# A nanobody at the edge of a lipoyl-binding domain

A tryptophan, the only one in the target, sat in a loop beside a strand lined with lysines, glutamates and valines. That strand and its surroundings formed the site for a 120-residue nanobody designed against a lipoyl-binding domain-containing protein. All structures and binding outcomes described here were computed predictions, not experimental measurements.

Target sequence: MKAVIENVYSPCYGKVEKLFITESSYVYEWEKLALIETIDKQKVEIKVGISGYIELLEVEEGQTITNKTRLITVRDDMLITGSD

Starting nanobody sequence: EVQLVESGGGLVQAGGSLRLSCAASGFTFPIIRETWYRQAPGKEREWVAAIDSGGGTDYADSVKGRFTISRDNSKNTVYLQMNSLKPEDTAVYYCNVEVRLGARVSATYWGQGTQVTVSS

The two are predicted to dock like this:
């Protein structure tokens, strides 16, 4: 049975202003993962709708990113039905 | 490119009214929710009101009956009508727009904030 991995890409060009997680952090559904500042100075927060562990953190604070940059991957810690 | 522009803040006497605007443009992902938050000096950011893509609204208890959130889809602009303002409503008000990036991934965009000051 494969683990469910959620890849989280940046929606925009900008810089990583703050990371709220580290590698191997546990996250809950819809918790903030990252804060990005766009080139137009808009603040963008990234969230994921699953709970689990951060498997990869591919960016660091201050890093310039594009809409092709993968920020993190999250390993879903539950693969049984989501009805509970 | 995404732009999120807040306006309408200012100084007003208690009992008065203000209307805040949050104009959104350049989004390439579907907007699913627009929310107003506020933050007074020395306090945590507080959720105030939200409107979803279907037009459903919700309000914090402290503002129910005084504040109304609405959206003009033709202008892609969300409004917060604030009536019967009180000194405790003094804060920087932030617009927040949530978009869907994927089935289980979202992003929220924050405005720069607009100051509302209610004098007694």

Residues are numbered sequentially along each chain, without an antibody numbering scheme. In the starting model, the binder's CDR3 loop and the framework just after it lay along the target strand. Backbone hydrogen bonds joined binder Arg104, Ser106, Thr108 and Trp110 to target Gly49, Lys47, Glu45 and Lys43, respectively, as in an antiparallel sheet. Binder Phe29 and Leu101 rested against target Pro11. Each variant carried one edit and was compared with the baseline, the best design up to that point.

1. Thr108 to Val changed a CDR3 residue that hydrogen-bonded to target Glu45 through both backbone and side chain. The modelled interface improved, and the variant became the baseline. Valine kept the backbone bond, gave up the other and packed against target Lys47. It has threonine's branched shape with a methyl in place of the hydroxyl, so it probably preserved the strand while offering a better surface to the lysine's hydrocarbon stem.

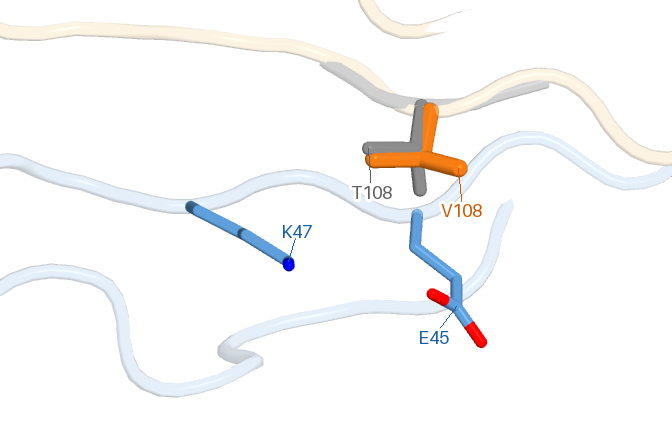
Binder Thr108 to Val beside Glu45 and Lys47, with the old side chain in gray, the new one in orange and target residues in blue. Here and below, any dashes link polar atoms that lie close in one sampled model; only those that persist from model to model count as bonds in the text.

2. Tyr109 to Arg replaced a CDR3 ring that lay against target Val44. Predicted binding was weaker, and tyrosine stayed. Arginine still touched Val44 and added a hydrogen bond to target Gln42, while binder Ala103 and Arg104 gained backbone hydrogen bonds farther along the site. These additions apparently did not make up for the loss of a broad aromatic face over a nonpolar residue.

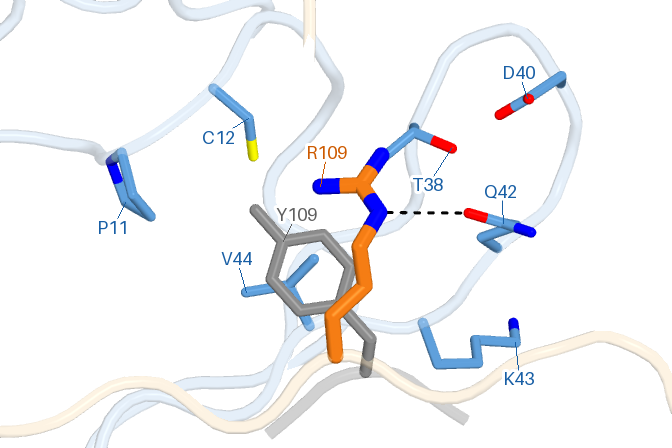
Binder Tyr109 to Arg, with target residues including Pro11, Gln42 and Val44.

3. Ser106 to Arg lengthened a CDR3 residue whose only contact was its backbone bond to target Lys47. The calculation favored the edit, which was carried forward. Arginine kept that bond and reached target Trp30, and a salt bridge appeared between binder Glu98 and target Lys47. A flat, charged guanidinium group suits the face of a tryptophan, so the gain may have come from that contact, the new salt bridge or both.

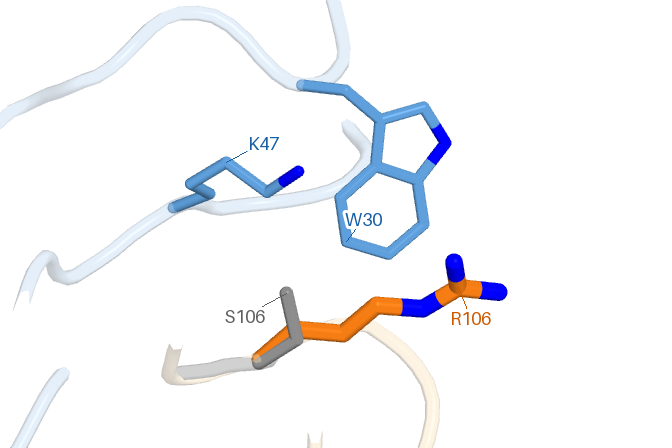
Binder Ser106 to Arg, with target Trp30 and Lys47.

4. Thr57 to Ile altered a CDR2 position with no lasting contact to the target. The variant scored about level with the baseline and was not kept. Isoleucine found no partner either. The salt bridge between binder Arg104 and target Glu6 disappeared in this model, which suggested that it contributed little.

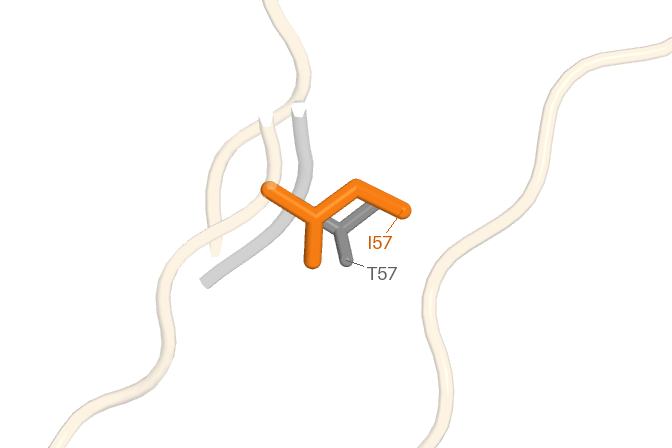
Binder Thr57 to Ile, with no target residue near enough to be drawn.

5. Leu101 to Arg put a charge on the CDR3 residue that rested against target Pro11. Computed binding went down sharply, and leucine was retained. The variant could not be placed on the target with confidence, so no new contacts could be assigned. A plausible cause was that the nonpolar patch at Pro11 offered nothing to compensate a charged group for leaving water.

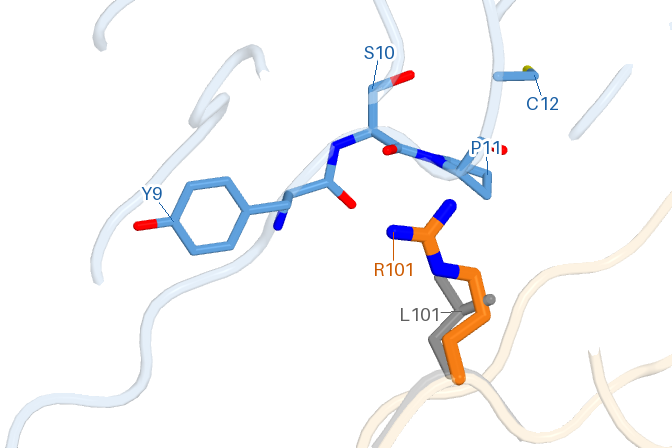
Binder Leu101 to Arg, laid onto the baseline's pose, with target Tyr9, Ser10, Pro11 and Cys12.

6. Arg104 to Tyr changed a CDR3 residue that, in the baseline, formed salt bridges with target Glu6 and Asp76, lay against Gly49 and Ile50, and shared a backbone bond with Gly49. Predicted binding was essentially unchanged, so the baseline stood. Tyrosine lost both salt bridges but packed on Glu6, Gly49 and Ile50 and kept the backbone bond. Either the ring made up for the charge, or the charge had been worth little.

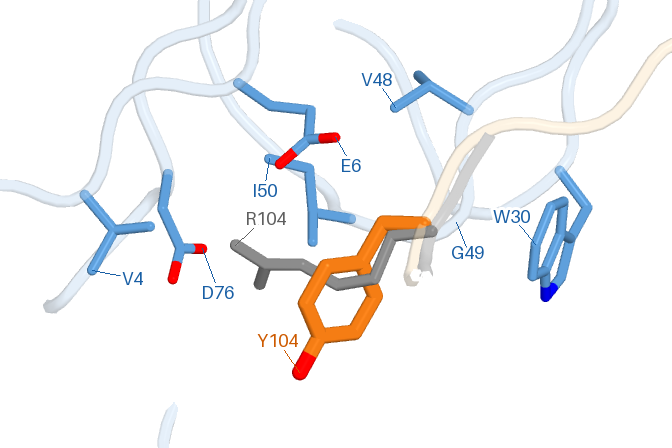
Binder Arg104 to Tyr, with target residues including Glu6, Gly49, Ile50 and Asp76.

7. Arg104 to Thr put a short, neutral side chain in place of the same arginine and its two salt bridges. The calculation had no clear preference, and arginine remained. Threonine hydrogen-bonded to target Glu6, touched Ile50 and held the backbone bond to Gly49. Because so small a residue sufficed, bulk seemed no more necessary here than charge.

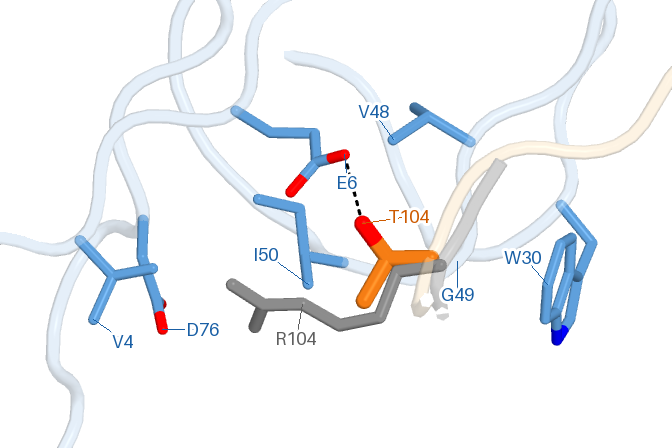
Binder Arg104 to Thr, with target residues including Glu6, Gly49 and Ile50.

8. Arg104 to Lys conserved the positive charge that had paired with target Glu6 and Asp76. The variant scored neither above nor below the baseline to any real extent and was set aside. Lysine formed neither salt bridge, lying instead against Glu6, Gly49 and Ile50 with the backbone bond intact, and binder Val105 lost its contact with Glu6. The ion pairs were probably exposed to water, where such pairs often add little.

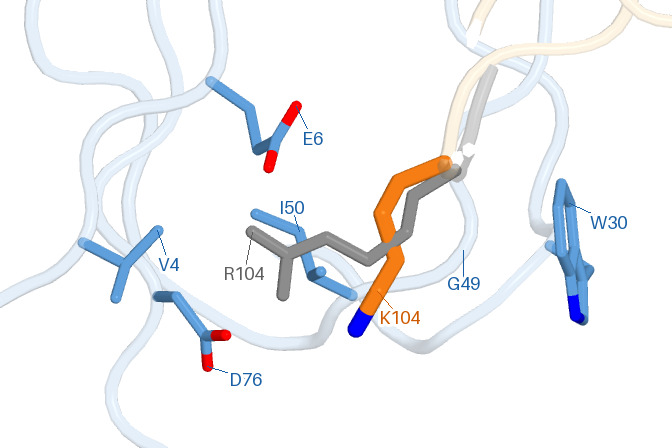
Binder Arg104 to Lys, with target residues including Glu6, Ile50 and Asp76.

9. Tyr109 to Leu exchanged the ring on target Val44 for a smaller aliphatic group. The modelled interface deteriorated, and the edit was dropped. Leucine still packed on Val44, so the contacts alone did not explain the loss. Together with the arginine result, it suggested that tyrosine's size and flat shape mattered, and that being nonpolar was not enough.

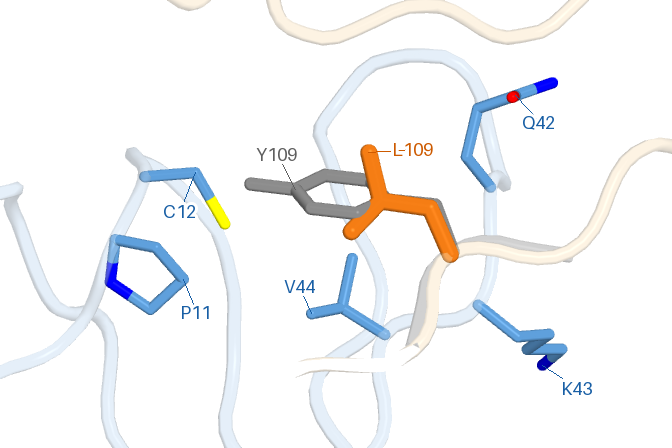
Binder Tyr109 to Leu, with target residues including Pro11, Gln42 and Val44.

10. Glu98 to Gln removed the charge from the CDR3 residue that formed a salt bridge with target Lys47. The variant scored far below the baseline and was discarded. Glutamine only grazed target Trp30. Binder Val108 regained a contact with Lys47 that had lapsed in the baseline, while Arg104 lost its salt bridge to Glu6 and its packing on Gly49. Since glutamine is nearly the same size as glutamate, the missing charge was the likeliest cause.

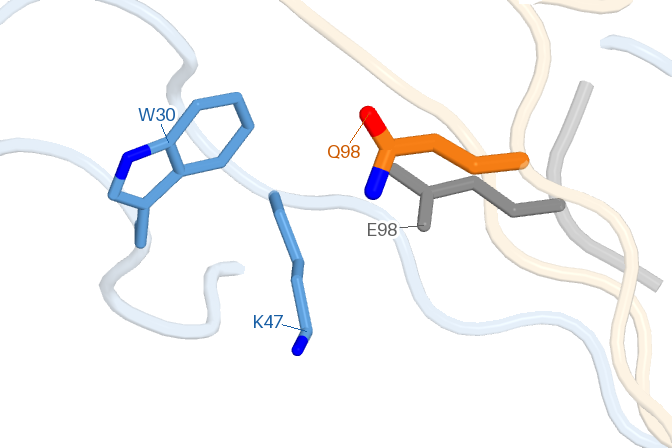
Binder Glu98 to Gln, with target Trp30 and Lys47.

11. Leu101 to Phe enlarged the side chain resting on target Pro11. Computed binding held about steady, and leucine stayed in the baseline. The ring spread across target Tyr9, Ser10 and Pro11, but the wider contact brought no evident gain. In light of the arginine variant, this position appeared to need nonpolar character while allowing some freedom of shape.

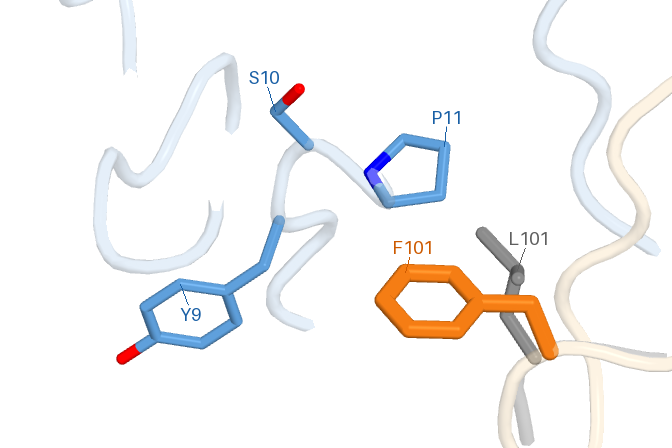
Binder Leu101 to Phe, with target Tyr9, Ser10 and Pro11.

12. Val105 to His replaced a small, branched CDR3 side chain that packed against target Glu6 and Val8. The calculation strongly disfavored it, and valine was kept. Histidine hydrogen-bonded to Glu6 and touched target Val8 and Val48. Elsewhere, the salt bridge from binder Glu98 to target Lys47 was lost, and binder Glu1 came close to the like-charged target Asp40. The larger, polar ring probably fitted poorly among the valines and shifted the binder at a cost greater than the new bond's value.

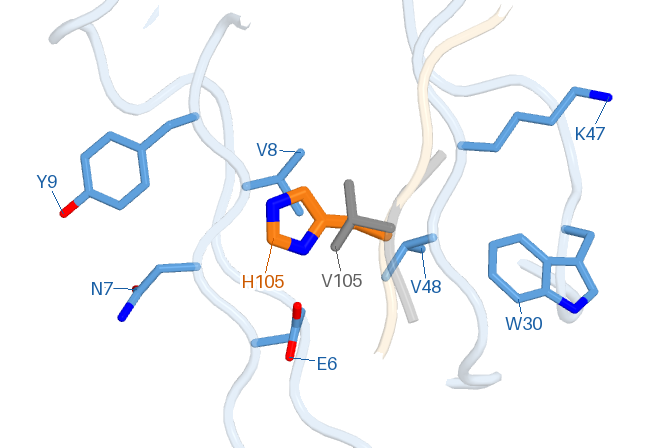
Binder Val105 to His, with target residues including Glu6, Val8 and Val48.

13. Glu98 to Ser both shortened and neutralized the partner of target Lys47. Predicted binding was much weaker, so glutamate remained. Serine made no persistent contact with the target. As with glutamine, binder Val108 settled against Lys47 and Arg104 lost its salt bridge to Glu6. Two neutral residues of different lengths had now given similar losses, which supported a need for negative charge here.

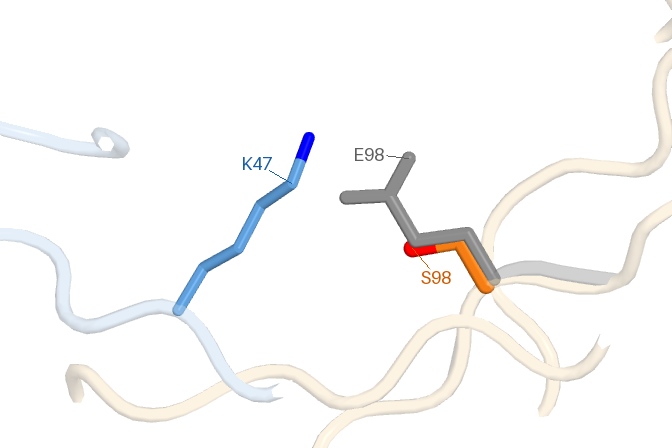
Binder Glu98 to Ser, with target Lys47.

14. Arg104 to Pro removed the side chain that reached target Glu6 and Asp76 and constrained the backbone next to Gly49. The modelled interface neither improved nor deteriorated appreciably, and the baseline was unchanged. Proline packed on Glu6 and Gly49 and kept the backbone bond, presumably through its carbonyl, since it has no amide hydrogen to donate. That bond had survived every substitution here, so the main chain appeared to matter more than the side chain.

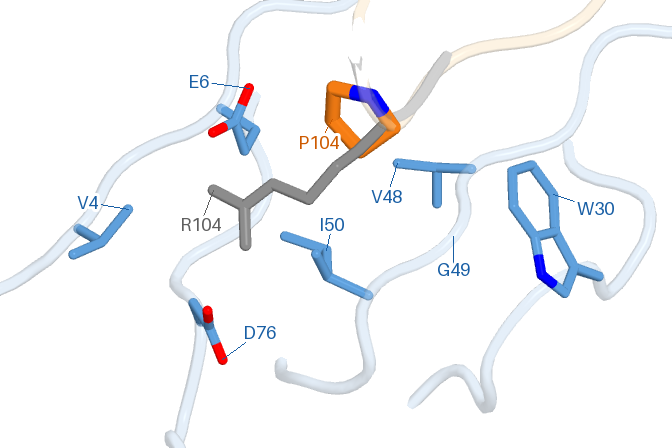
Binder Arg104 to Pro, with target residues including Glu6, Gly49 and Ile50.

15. Arg106 to Lys changed the cationic group that lay on target Trp30, at a position backbone-bonded to Lys47. Computed binding went down, and arginine was retained. Lysine kept the backbone bond and touched both Trp30 and Lys47, but the salt bridge from binder Glu98 to Lys47 vanished. Positive charge alone was therefore insufficient in the model. Arginine may have covered the tryptophan better, or helped to hold Glu98 in place, as the bridge was absent with serine too.

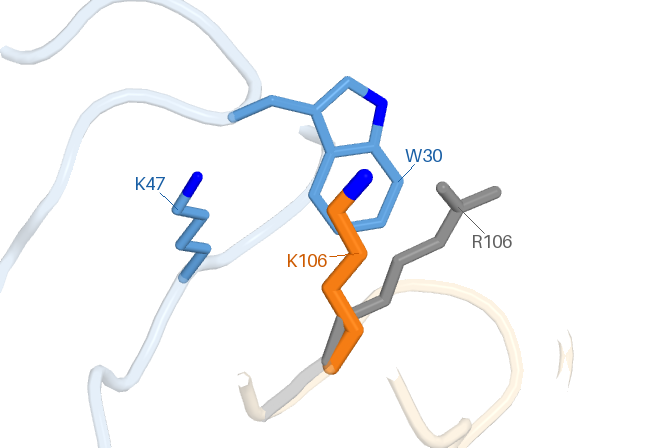
Binder Arg106 to Lys, with target Trp30 and Lys47.

16. Gly102 to Thr added a side chain at a CDR3 position that had no consistent contact with the target. The variant scored above the baseline and replaced it. Threonine hydrogen-bonded to target Glu6, and binder Arg104 now packed on that glutamate, although its packing on Gly49 and that of binder Trp110 on Lys43 were lost. The hydroxyl suited the carboxylate, and replacing glycine may also have steadied the loop.

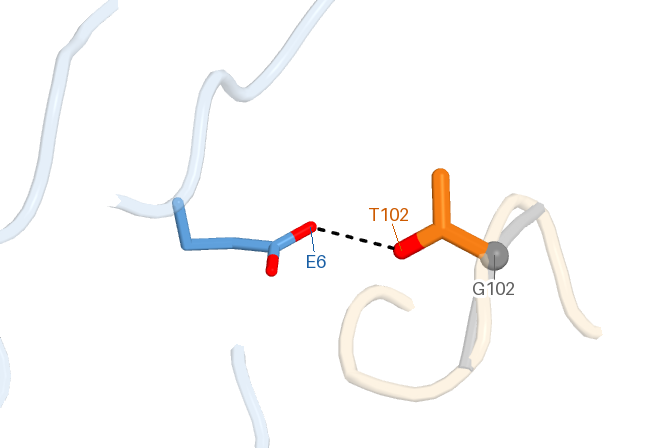
Binder Gly102 to Thr, with target Glu6.

17. Arg33 to Lys exchanged one cation for another at a CDR1 position that did not regularly touch the target. Predicted binding stayed much the same, and the edit was not adopted. Lysine also remained out of contact, as might be expected of a conservative change away from the interface.

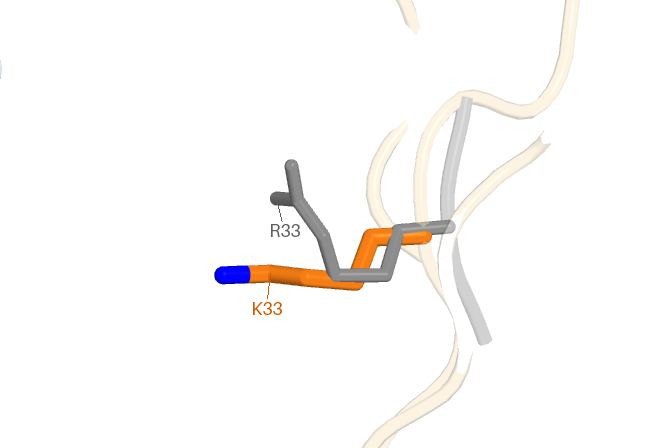
Binder Arg33 to Lys, with no target residue close enough to be drawn.

The best design was the variant from paragraph 16, which combined Thr108 to Val, Ser106 to Arg and Gly102 to Thr. It scored far above the starting nanobody, and its interface was predicted with confidence.

Final nanobody sequence: EVQLVESGGGLVQAGGSLRLSCAASGFTFPIIRETWYRQAPGKEREWVAAIDSGGGTDYADSVKGRFTISRDNSKNTVYLQMNSLKPEDTAVYYCNVEVRLTARVRAVYWGQGTQVTVSS

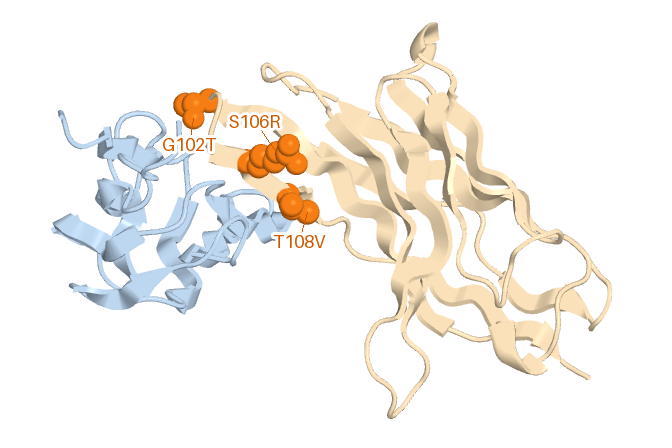
The whole final complex, with the target in pale blue, the binder in pale orange and the side chains that differ from the start as orange spheres.

Against this target, the predictions favored a binder whose backbone paired, at positions 104, 106, 108 and 110, with the target stretch from Gly49 back to Lys43. Around that pairing, they favored a negative charge at binder position 98 for target Lys47, arginine at 106 for Trp30, and threonine at 102 for Glu6. They also favored nonpolar or aromatic residues at the remaining contacts: leucine or phenylalanine at 101 on Pro11, compact valine at 105 beside Val8, and tyrosine at 109 over Val44. Valine was preferred to threonine at 108, although its contact with Lys47 did not persist in the final model. Position 104 accepted every side chain tried, and the edits at 33 and 57 made no clear difference. The changes to avoid, by these calculations, were neutralizing Glu98, putting arginine against Pro11, crowding position 105 with a polar ring, trading Arg106 for lysine and removing the ring at 109, even when the replacement offered a new hydrogen bond.